Biochemist: A lone tryptophan sits in the site this nanobody covers on AcpA, a mycobacterial acyl carrier protein.

The target is: MKEAINATIQRILRTDRGITANQVLVDDLGFDSLKLFQLITELEDEFDIAISFRDAQNIKTVGDVYTSVAVWFPETAKPAPLGKGTA

The starting nanobody is: EVQLVESGGGVVQPGGSLRLSCAASGFTISDDDMYWYRQAAGIERELIARIDPGGFTYYVDSVKGRFTISRDNSENTMYLQMNSLRAEDTGLYYCAKLEPIDEDGDFVVIWGQGTLVTVSS

The predicted pose of the binder on its target:
Amino acid sequence: MKEAINATIQRILRTDRGITANQVLVDDLGFDSLKLFQLITELEDEFDIAISFRDAQNIKTVGDVYTSVAVWFPETAKPAPLGKGTA
Amino acid sequence: EVQLVESGGGVVQPGGSLRLSCAASGFTISDDDMYWYRQAAGIERELIARIDPGGFTYYVDSVKGRFTISRDNSENTMYLQMNSLRAEDTGLYYCAKLEPIDEDGDFVVIWGQGTLVTVSS
């Protein structure tokens, strides 16, 4: 999931630059509204999901993109550390 | 320390209503995005609804207009009001939150035990 998202970001930017969760799409990676729309559209198609207009408006960082996709695929989560309250 | 406990599931006829509760401990429920998922037999859990700290909600198309998420911050509890229930709504219902665990964007999901909803005539 994360690797596929990063590859999509890199393809849109035409870069091999490393992608990390704390990067700001506009300020750090140079996204504009057209590139953001392209990213959302391509992720919706790739993962067969719907990213709401409100969610798209709230995406600022790469981590926000990960979260917007991850909620559709909770089985891709890391195993819980010992002592966390997971079922 | 972080725990979620669902309740309110049961057996109901088609067209009926149920209200599910998700009691949170170890964190303040209004500080995080909170989610409802459901799982029918033989399939993976599916997202059905979300509420954010500002009180804004999201619903998948299959439940939109029938289900309503809300919360009571004084009880640290989230609710799912389910109206106009259908047989396809049968399943185990979970509340959840996502916790980021590192700077690489990895996360864990905190689940409750689930509460069973059965819609049958």

What surrounds that tryptophan?

Structural biologist: Every structure and outcome here is a computed prediction, with nothing measured at the bench. Numbering sequentially along each chain, it is target W72, and it meets binder L47, Y58 and V60. Nearby, binder Y35 and L98 lie against target V71. CDR2 faces target R54 and D55, while CDR3 reaches target K2 and K78.

Biochemist: Each trial modifies the best design so far, the template. What does E103D do?

Structural biologist: The modelled interface is essentially unchanged, so the template stays. Either acid at this CDR3 position only grazes target A21 and N22.

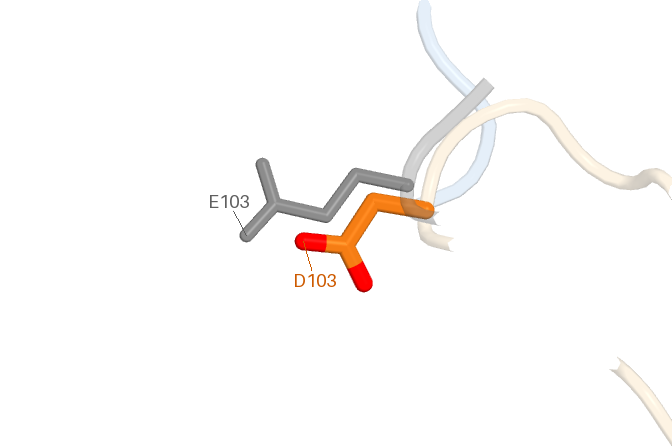
E103D, with the old side chain gray and the new one orange; target residues, blue in close-ups, are too distant to appear here. These views use one predicted model apiece and draw its polar contacts as dashes; the text counts only contacts that most of the models share.

Biochemist: And F56R with D106F?

Structural biologist: The modelled interface deteriorates, and neither is kept. In the template, F56 in CDR2 lies against target R54, and D106 in CDR3 forms a salt bridge with target K2. The variant cannot be placed reliably, but charge repulsion at target R54 and the missing acid are both plausible causes.

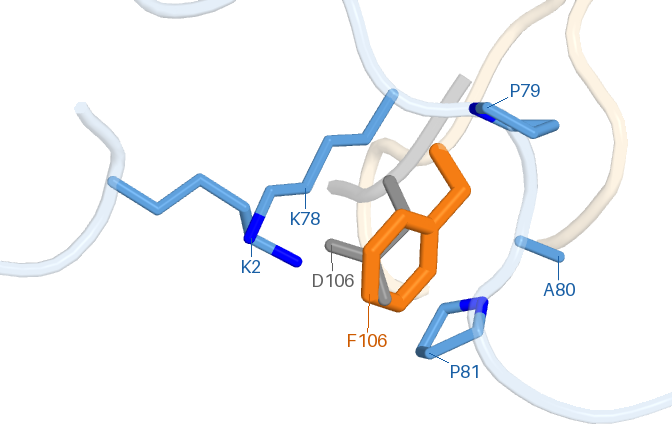
D106F beside target K2, K78 and P79.

Biochemist: What about G54E with P100I?

Structural biologist: The modelled interface improves, making this the template. Binder E54 finds no stable partner, and I100 only brushes target G63, Y66 and T67. The gains lie elsewhere: binder D52 hydrogen-bonds to target N58, binder L98 meets target A70, and binder E103 pairs backbones with target A21. Either change may be shifting the loops.

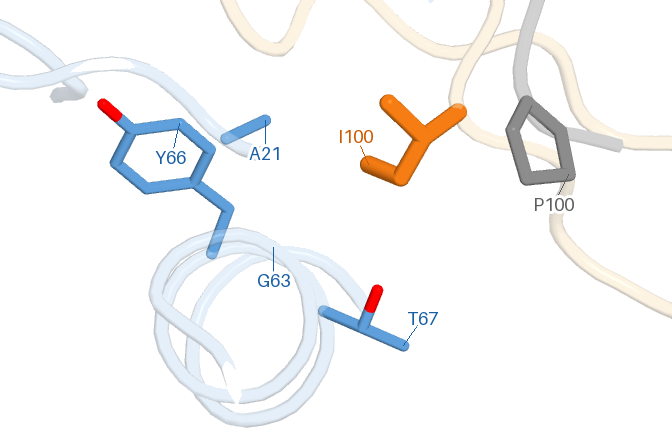
P100I near target A21, G63, Y66 and T67.

Biochemist: How do F56W and F107L fare?

Structural biologist: The modelled interface holds level, and the template stands. Binder W56 still rests on target R54. In CDR3, L107 trades target A70, T76 and A77 for Y66 but retains the backbone hydrogen bond to target K78. Binder I100 settles onto target G63, while the bonds to target N58 and A21 disappear.

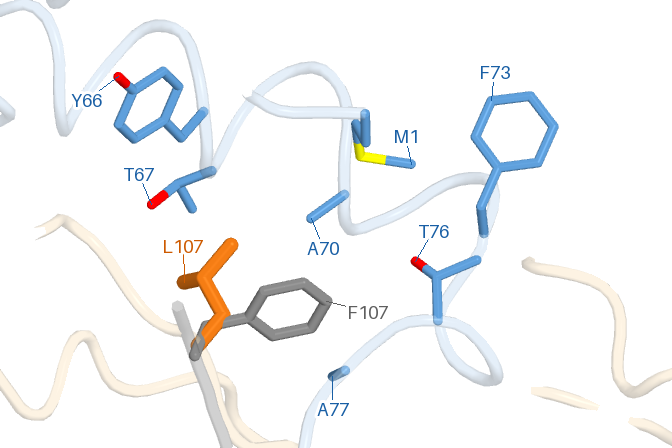
F107L among target Y66, A70, T76 and A77.

Biochemist: D52I together with V109S?

Structural biologist: That pair is dropped, because the modelled interface deteriorates. Isoleucine cannot reproduce binder D52's side-chain hydrogen bond to target N58, and serine offers target P74 less nonpolar surface than V109 does. Either could matter, though the new arrangement is uncertain.

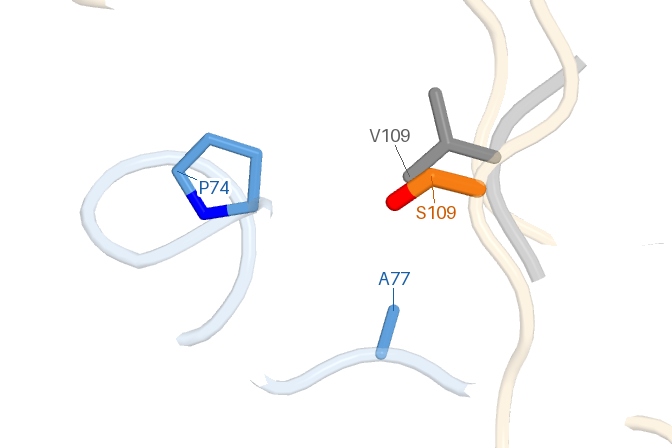
V109S beside target P74 and A77.

Biochemist: What does D32F do?

Structural biologist: It leaves the modelled interface much as it is and is not adopted. Neither side chain at this CDR1 position makes lasting contact with the target, although binder D52 loses its bond to target N58.

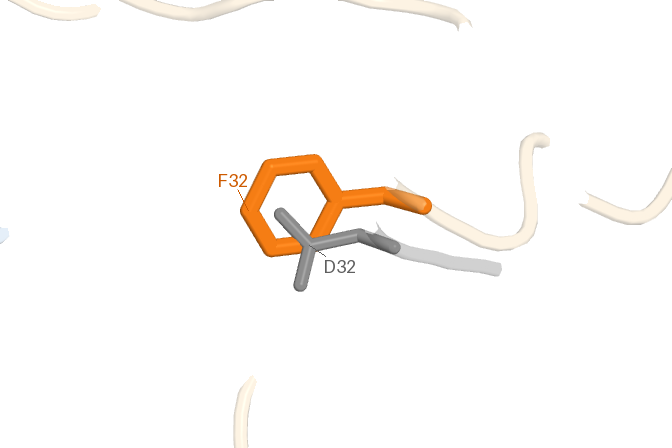
D32F, with no target residue near enough to draw.

Biochemist: And Y35R with F56L?

Structural biologist: The modelled interface deteriorates sharply, so the template stays. The rings of binder Y35 and F56 cover target V71 and R54, respectively. No dependable pose emerges for the variant. A charged arginine probably suits the valine poorly, but its effect cannot be separated from that of F56L.

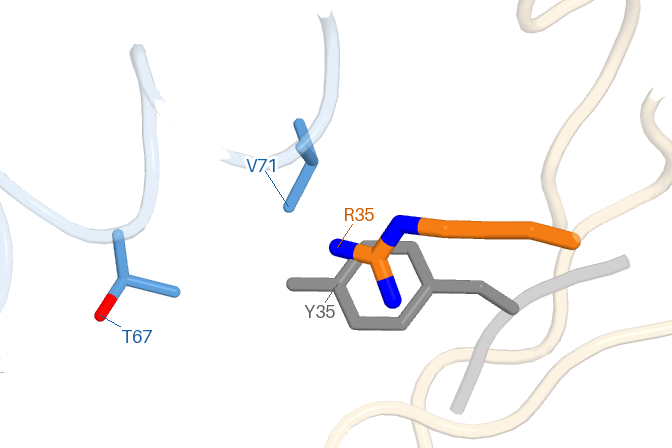
Y35R next to target T67 and V71.

Biochemist: What happens with F56Q and F107D?

Structural biologist: Again the modelled interface deteriorates severely, and both are discarded. Binder F56 no longer offers target R54 a ring, and an acid replaces F107, which nestles against target A70, T76 and A77. Burying a charge there would likely be costly, though the new contacts are unresolved.

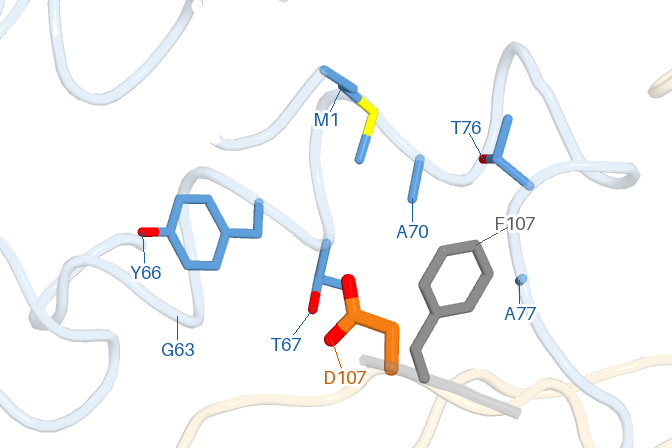
F107D among target Y66, A70, T76 and A77.

Biochemist: How about R50H?

Structural biologist: The modelled interface improves, and H50 enters the template. This CDR2 residue gives up a salt bridge with target D55 and now merely skims it, and binder D52 loses its bond to target N58. However, binder E54 gains a salt bridge with target R54. Perhaps the shorter side chain lets CDR2 settle around that arginine.

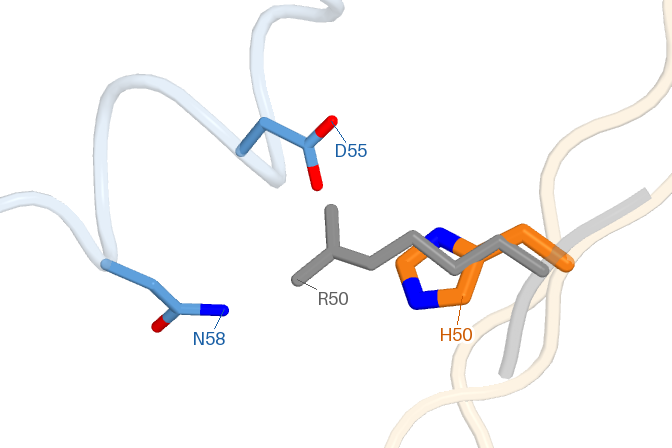
R50H near target D55 and N58.

Biochemist: What of E99G, E103S and D106F together?

Structural biologist: With those, the modelled interface deteriorates badly, and none carries forward. In the template, binder E99 and D106 form salt bridges with target K84 and K2, and binder E103 bonds through its backbone to target A21. The variant has no trustworthy placement, but removing these acids presumably spoils CDR3's match to the lysines.

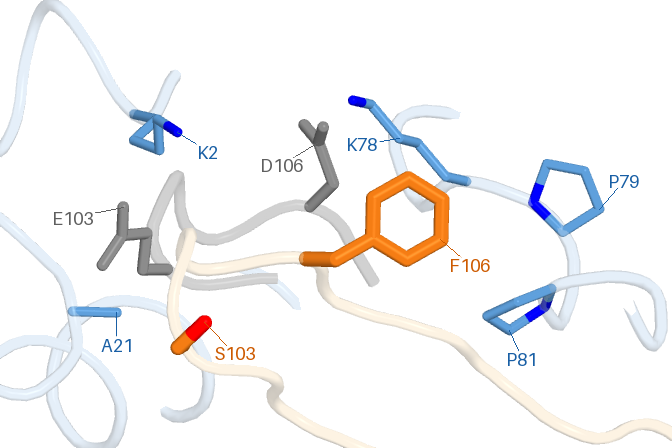
D106F and E103S with target K2, A21 and K78.

Biochemist: F56S plus G105Q?

Structural biologist: The modelled interface deteriorates, leaving the template in place. Binder S56 still touches target R54 and adds a hydrogen bond, while Q105 reaches target A21, G63 and Y66 from a position where glycine hardly touches anything. But binder D52 and E54 lose their salt bridges to target R54, and binder L98 leaves target A70. Those losses may outweigh the gains.

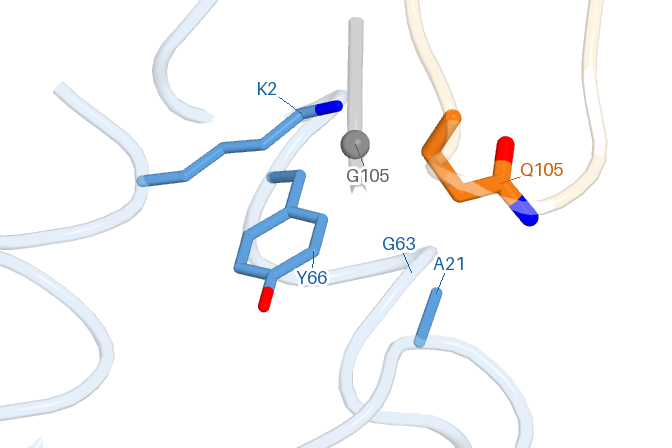
G105Q among target K2, A21, G63 and Y66.

Biochemist: And Y35A, H50R and V108L?

Structural biologist: The modelled interface deteriorates here too, so they are set aside. Binder A35 falls short of target V71, which the restored R50 now touches, and L108 lies on target K78 as valine does. Despite some new packing elsewhere, the salt bridges to target R54 vanish. Their loss, or the missing tyrosine ring, could be responsible.

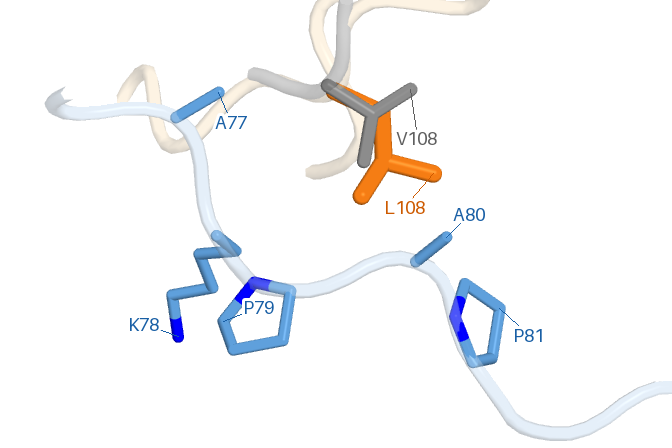
V108L alongside target A77, K78, P79 and A80.

Biochemist: What comes of I100P, F107L and V108T?

Structural biologist: The modelled interface improves, and all three join the template. Proline at binder position 100 gives up only a faint touch on target T67. Binder L107 keeps target A70 and the backbone bond to K78, while T108 shifts from target K78 to A80. Binder D102 gains a salt bridge with that lysine, which may offset some lost packing, but no single change can claim the credit.

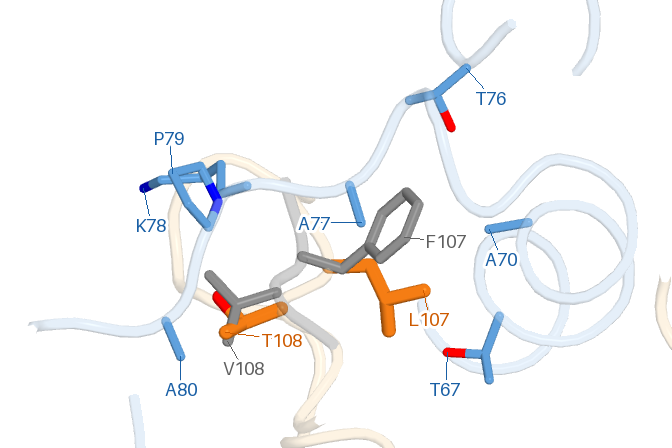
F107L and V108T with target A70, K78 and A80.

Biochemist: What about reverting with E54G?

Structural biologist: It makes no real difference to the modelled interface, and the template keeps E54. Glycine loses the salt bridge to target R54, suggesting that this particular bridge is dispensable here.

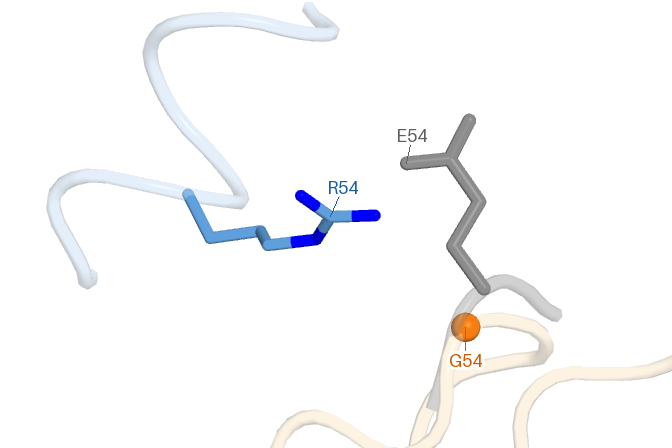
Binder E54G opposite target R54.

Biochemist: Y58L with T108V?

Structural biologist: The modelled interface deteriorates, and neither is retained. In CDR2, L58 still touches target S52 but loses tyrosine's contact with target W72. Binder V108 stays on target A80, and binder D106 gains a salt bridge with target K78. I suspect the lost aromatic packing, though the pairing leaves that open.

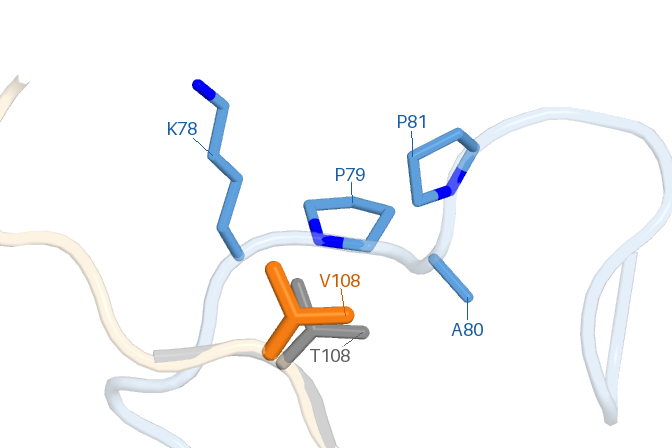
T108V beside target K78, P79 and A80.

Biochemist: And D32F with E54Y?

Structural biologist: The modelled interface improves, and this becomes the template. Binder Y54 loses the salt bridge and only grazes target R54, but F32, unlike the aspartate, rests on T86 and A87 in the target's tail. Binder F27 and E99 meet target A87 and G85, and binder K97 hydrogen-bonds to the backbone of target T86. Since D32F alone is neutral on an earlier template, any benefit seems to depend on Y54 or the intervening changes.

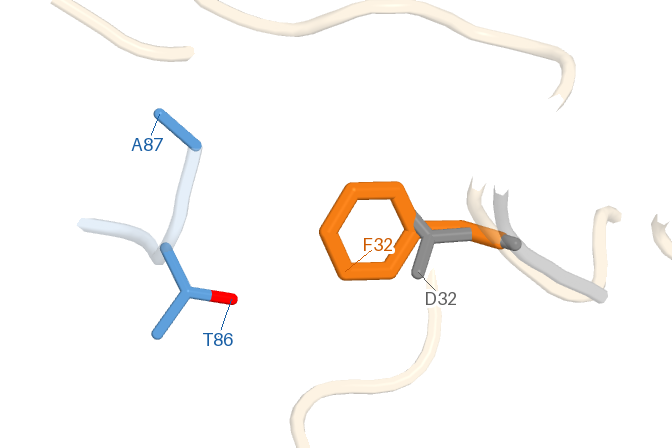
D32F against target T86 and A87.

Biochemist: Which design is best overall?

Structural biologist: That last template: EVQLVESGGGVVQPGGSLRLSCAASGFTISDFDMYWYRQAAGIERELIAHIDPYGFTYYVDSVKGRFTISRDNSENTMYLQMNSLRAEDTGLYYCAKLEPIDEDGDLTVIWGQGTLVTVSS

It carries D32F, R50H, G54Y, F107L and V108T. Its modelled interface improves greatly on the start, although the prediction is only moderately confident.

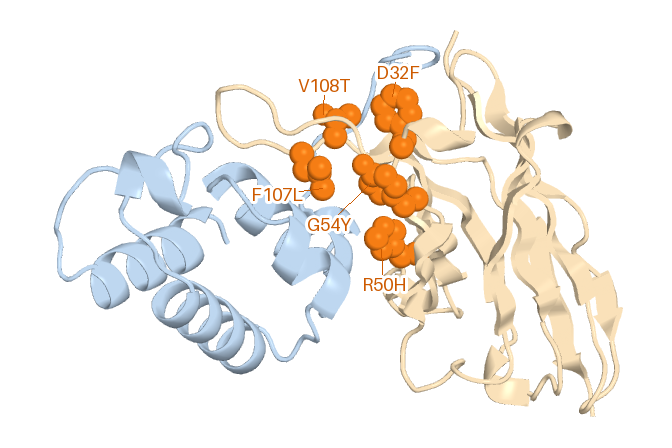
The whole final complex, with the target pale blue, the binder pale orange and side chains that differ from the start as orange spheres.

Biochemist: So what does this target want from a binder?

Structural biologist: The predictions favor aromatic and nonpolar cover over target V71, W72 and P74, supplied by binder Y35, Y37, L47, Y58, V60, L98 and W111. Around target R54, they favor an acid at binder position 52 and a ring at 56, with histidine preferred to arginine at 50.

In CDR3, acidic D102 and D106 suit target K78 and K2, and a hydrophobic residue at binder position 107 lies on target A70 while pairing backbones with target K78. In a suitable background, binder F27 and F32 can also engage the target's tail.

The predictions disfavor designs that remove the rings at binder positions 35, 56 or 58, strip the acids at 52 or 106, or put an acid at 107. Each of those warnings comes from combined changes, so the blame on any one position remains an inference.